The target, an archaeal exosome protein: MNGRSTILEIATTKYETDRELVSSAMDSLQTLCGVKDGFLISNPMERFGWAFFKILVKTELLSAIQLKLGDQITRSKGKKPEEKFVKFMTNFFEYKNAKVKVKLIED

The starting design, an 84-residue minibinder: SPFGLVAGGTRKAVLKMIRELMQVLRRLAERFGDDELEEFLAIAKEALEHFKAEFRERFKDELSPGEAEAIFRWVERRIRREFQ

The site lay on the target's strands and an adjoining loop, where the aromatic residues F48, W50 and F52 were accompanied by the charged E9, R47, K101 and K103. The binder covered the aromatics with M17, L21, V24 and L28 from helix 1 and I43, H50 and F51 from helix 2, and met the charges with salt bridges.

All structures and binding effects here were computed, so they are plausible estimates and not measurements. Each trial began from the best design so far, the incumbent.

Trial 1 combined L28K, E30H, R31G and E54P, and was predicted to destabilize the complex severely. Binder L28 had rested on target W50 and F52, while E30, R31 and E54 had paired with target K103, E9 and R47, respectively. The variant could not be placed reliably. Lost charge pairs, a lysine among aromatics and helices weakened by glycine and proline could all have contributed.

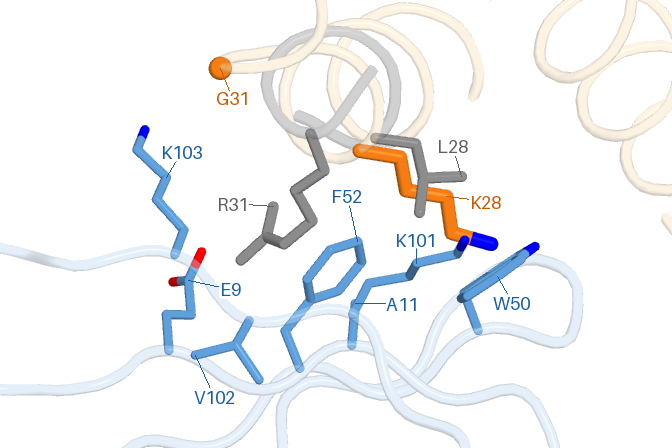
R31G and L28K laid onto the earlier pose, with old side chains gray, new ones orange and target residues, including E9, W50 and F52, blue. Each close-up shows one of several predicted models, with close polar atoms joined by dashes; the text goes by what most predictions agree on, which may be fewer bonds.

In trial 2, E20V was expected to reduce affinity. On helix 1, the valine still touched target R47 and F48 but could not keep the salt bridge to R47, and binder V24 lost contact with both. The glutamate's charge probably mattered here.

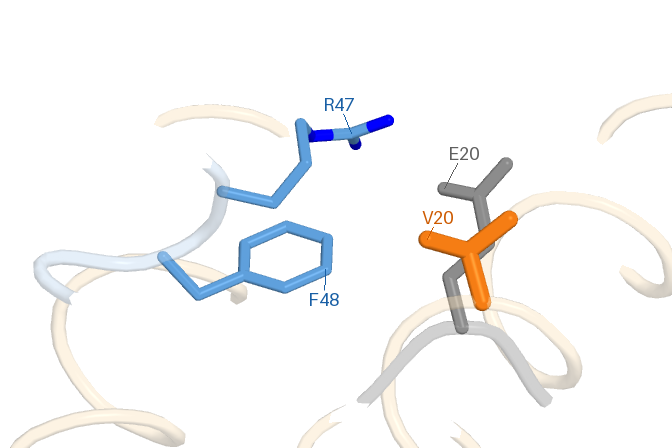
E20V beside target R47 and F48.

E39H, in trial 3, left predicted affinity about the same and was not kept. The helix 2 salt bridge to target K101 gave way to a glancing contact, suggesting that this pair added little.

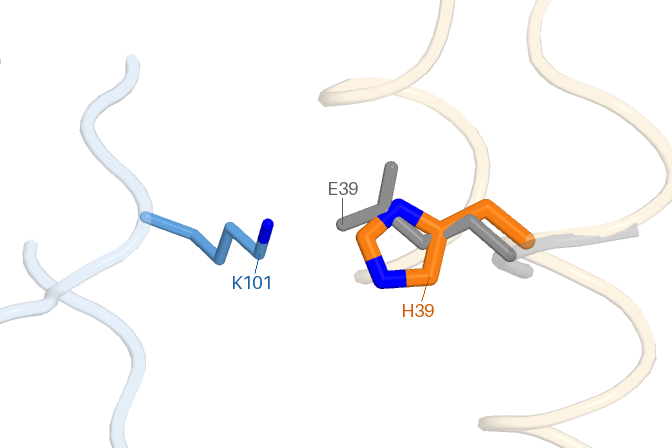
E39H beside target K101.

Trial 4 made E20A, E39H, A47E and R58M, with a large expected reduction in affinity. No dependable pose emerged. The replacements removed the salt-bridge partners of target R47 and K101 and put a charge beside target F48 and W50. Together these may have outweighed any relief from removing binder R58, a positive charge near target R47.

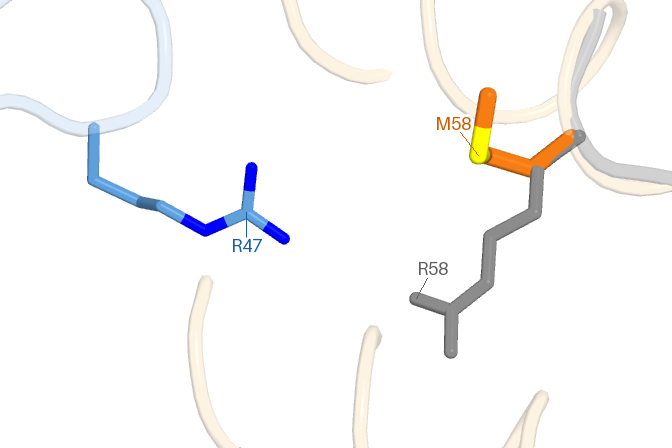
R58M laid onto the earlier pose, near target R47.

A47R alone, in trial 5, was predicted to destabilize the complex. The helix 2 alanine had only grazed target F48 and W50, whereas the arginine lay against target T13 and W50 and hydrogen-bonded to T13. However, binder V24 shifted from target F48 to W50, and binder L28 lost target F52. The long side chain apparently gained its contacts at its neighbours' expense.

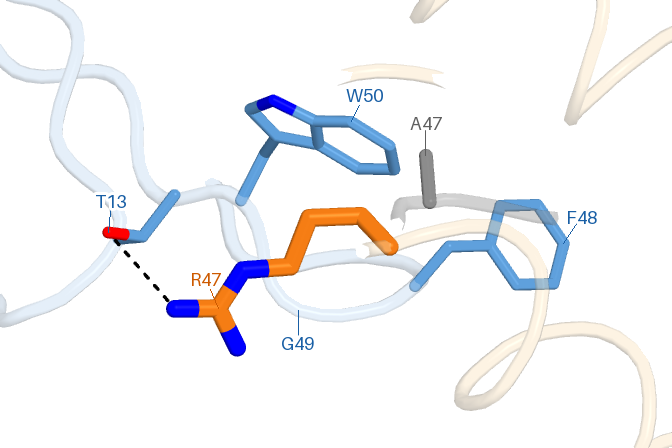
A47R among target T13, F48, G49 and W50.

Trial 6 introduced L21N, A47M, H50F and F51Y, which were expected to reduce affinity sharply. All four positions had been at or near target F48, and the variant's placement was too uncertain to assign new contacts. Added polarity and bulk may have spoiled the fit around that ring.

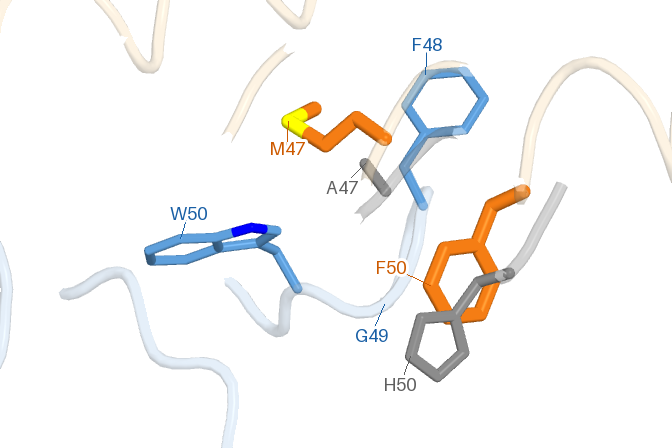
H50F and A47M with target F48, G49 and W50.

In trial 7, R31M was predicted to stabilize the complex greatly, and the variant became the incumbent. At the end of helix 1, the arginine had made a salt bridge and a backbone hydrogen bond with target E9 while lying against target A11, F52, K101 and K103. Methionine gave up the polar bonds but touched all the same residues. A flexible, nonpolar chain plausibly suited this patch of alanine, phenylalanine and lysine stems, filling it without the cost of stripping water from a charge.

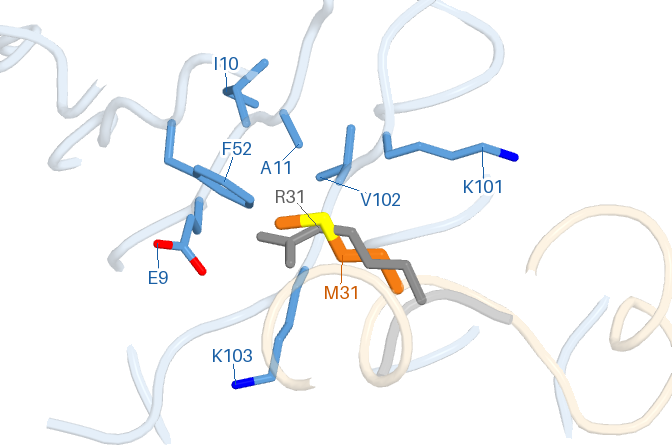
R31M among target E9, A11, F52, K101 and K103.

Trial 8, R27S, made no clear difference to expected affinity and was set aside. On helix 1, serine kept the contact with target F52 and lost the salt bridge to target E9, which therefore seemed dispensable.

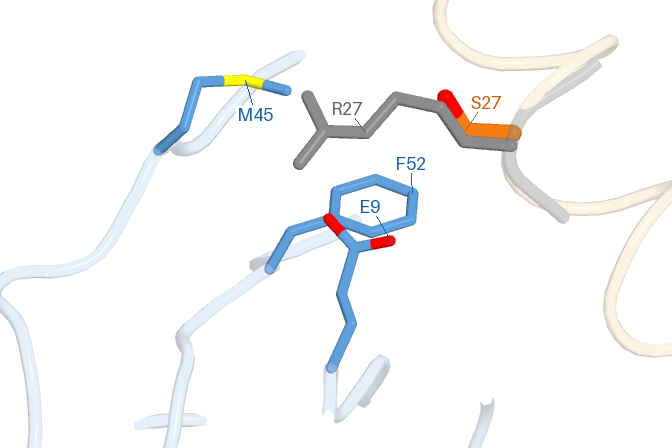
R27S with target E9, M45 and F52.

Strong destabilization was predicted for F51P in trial 9. Proline still touched target F48, and binder E54 gained a contact there, so the contacts alone did not explain the loss. Proline probably strained helix 2, and it offered much less surface than phenylalanine.

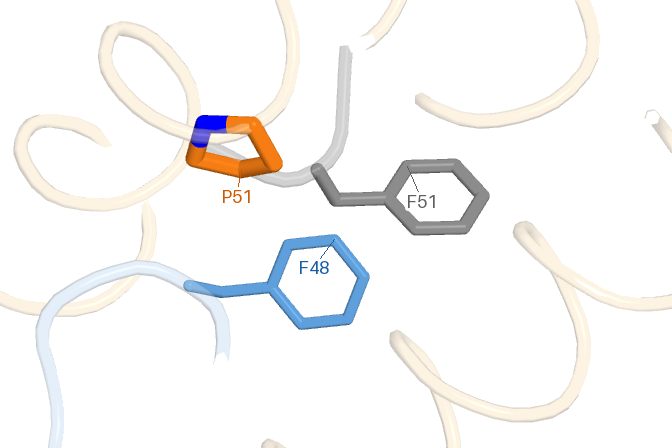
F51P beside target F48.

With M22L in trial 10, predicted stability was essentially unchanged, and the incumbent stayed. Neither side chain at this helix 1 position made lasting contact with the target.

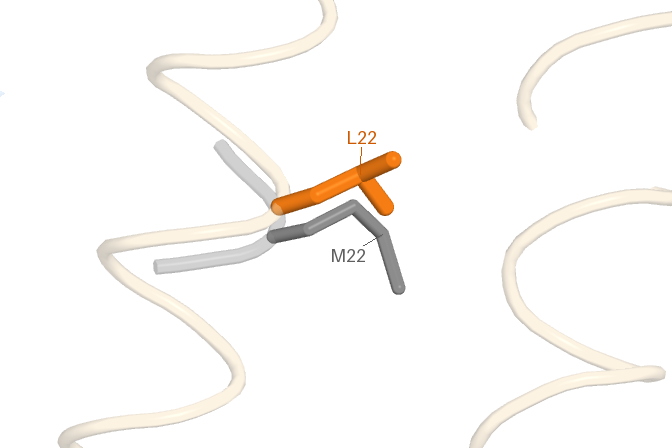
M22L, with no target residue close enough to draw.

Trial 11 brought together L21Q, M31I, A47S and F51Y, and was expected to reduce affinity greatly. Binder I31 kept target F52, K101 and K103 but no longer reached E9 or A11. Binder Q21 and Y51 still met target F48, and S47 hydrogen-bonded to its backbone. Shorter reach at position 31 or more polar surroundings for target F48 could have been responsible.

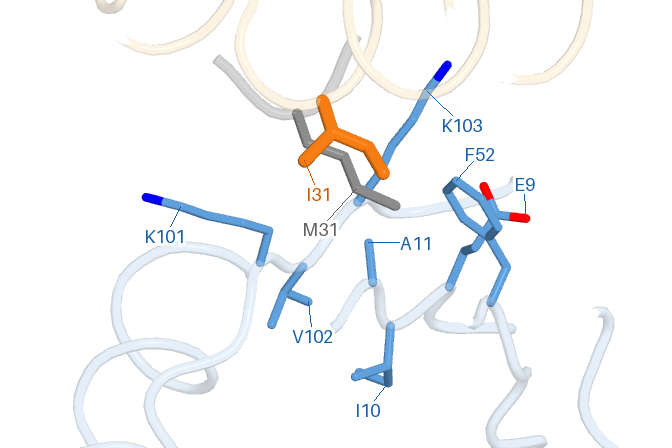
M31I among target E9, A11, F52, K101 and K103.

E20Q, V24I, R27Y and I43M, in trial 12, were predicted to destabilize the complex. Binder Q20 held target R47 by a hydrogen bond in place of a salt bridge, and Y27 could not pair with target E9. Binder I24 exchanged target F48 for M45, while M43 stayed on target W50. A new salt bridge from binder E36 to target K101 apparently did not compensate.

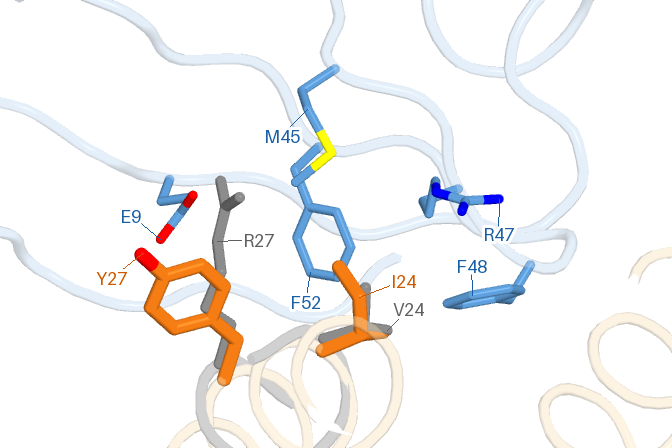
V24I and R27Y with target E9, M45, R47, F48 and F52.

For trial 13, with L21F, R27E, E30L and E54G, a steep reduction in affinity was expected. Salt bridges from binder positions 27, 30 and 54 vanished, and E27 sat near the like charge of target E9. Binder F21 stayed on target F48, but M17 lost it. Poorer charge matching was a likely cause, though no replacement was isolated.

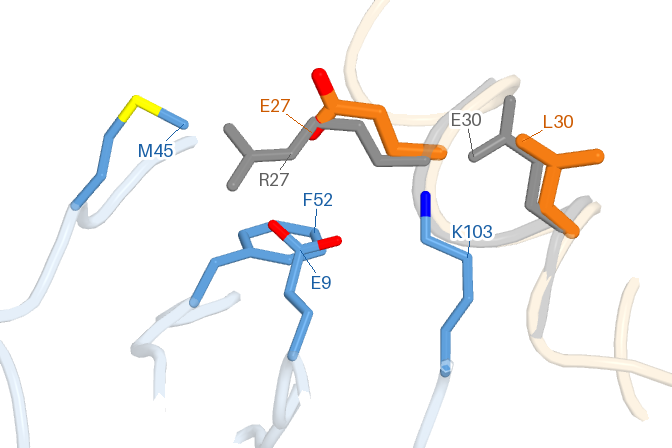
R27E and E30L with target E9, M45, F52 and K103.

Trial 14 combined R27S, F32L, G33D and A70R, and was expected to enhance affinity, so all four entered the incumbent. Binder S27 kept target F52 without the bridge to E9. In the binder's loop, L32 stayed on target K101 and D33 brushed target K87, while R70 on helix 3 made no lasting contact. Binder V24 and E30 lost packing against target R47 and K103, respectively. These contacts did not explain the gain, although the neutrality of R27S alone pointed to the other replacements or the combination.

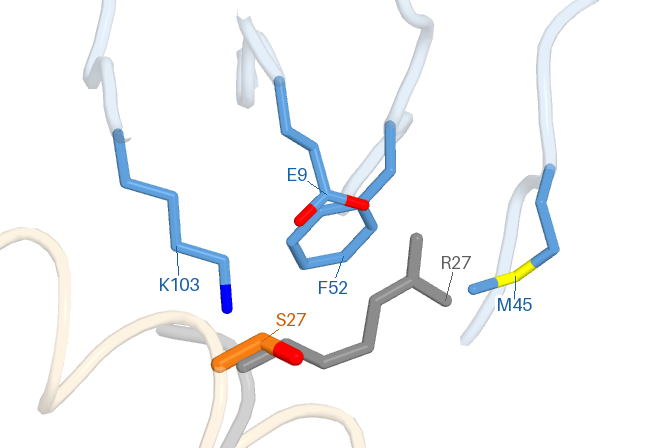
R27S with target E9, M45, F52 and K103.

R58L, in trial 15, was predicted to leave stability much as it was, and was not adopted. It removed a helix 2 positive charge near target R47 and made no new contact, so that repulsion was probably weak.

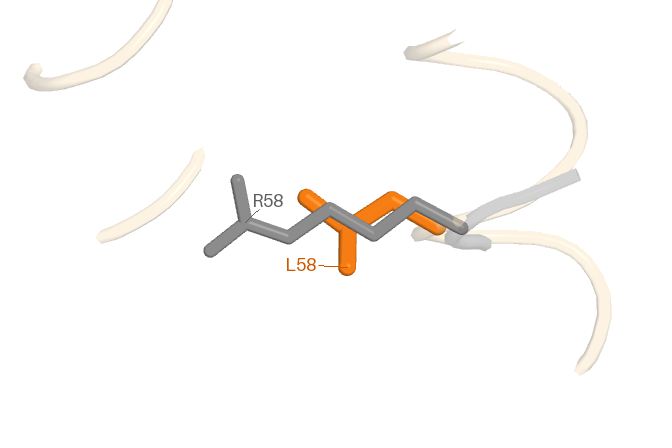
R58L, with no target residue within drawing range.

Trial 16 made D34P, L41I, L48F and E62D, with little change in expected affinity. These binder loop and helix 2 positions had no steady hold on the target before or after. Binder V24 regained target F48, but the incumbent stood.

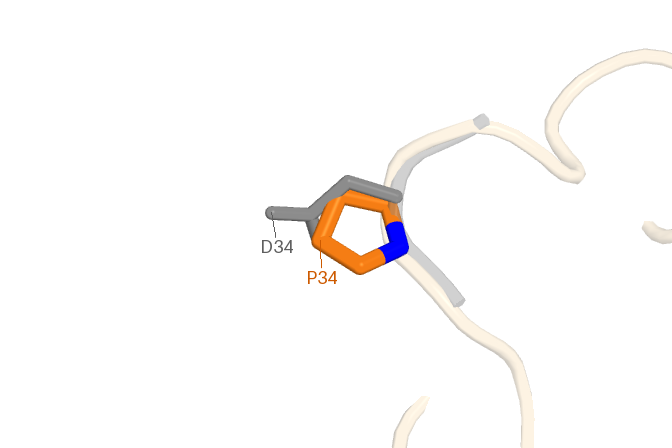
D34P, with no target residue near enough to show.

In trial 17, K12P was predicted to be about neutral for stability and was not retained. Neither residue engaged the target. Its place early in helix 1 may have made proline tolerable.

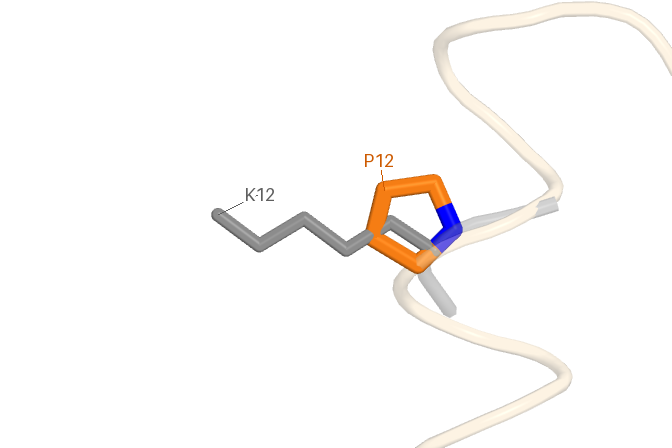
K12P, with no target residue close enough to appear.

Expected affinity also held steady with A7P in trial 18, leaving the incumbent in place. This binder loop position made no persistent target contact with either side chain.

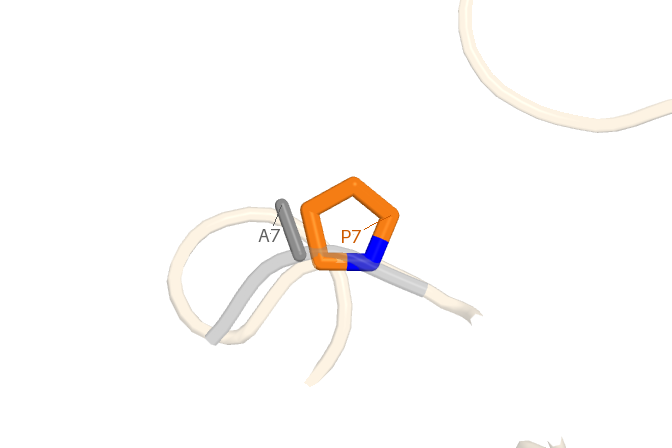
A7P, with no target residue near enough to draw.

The best design came from trial 14 and carried R27S, R31M, F32L, G33D and A70R. It was predicted to form a far more stable complex than the starting design, with a confidently modelled interface.

Its sequence: SPFGLVAGGTRKAVLKMIRELMQVLRSLAEMLDDDELEEFLAIAKEALEHFKAEFRERFKDELSPGEAERIFRWVERRIRREFQ

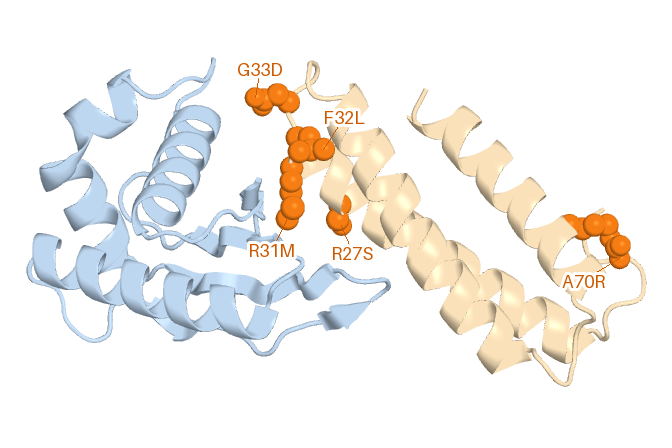
The final complex, with the target pale blue, the binder pale orange and side chains that differ from the start as orange spheres.

The predictions favored a binder that covered the target's aromatics with largely nonpolar side chains: M17, L21, H50 and F51 around target F48, and V24, L28 and I43 over target W50 and F52. The clearest preference was for methionine over arginine at binder position 31, reaching target A11 and F52. Among the binder's charges, E20 opposite target R47 had the best support. E30 and E54 kept their salt bridges to target K103 and R47 but were never changed alone, while R27, E39 and R58 could each be replaced with little effect.

The predictions also favored alanine over arginine at binder position 47, and disfavored combinations that put polar groups around target F48 or removed several salt bridges at once. Proline was tolerated at the tested positions away from the interface, but was strongly disfavored at binder position 51, where helix 2 met the target.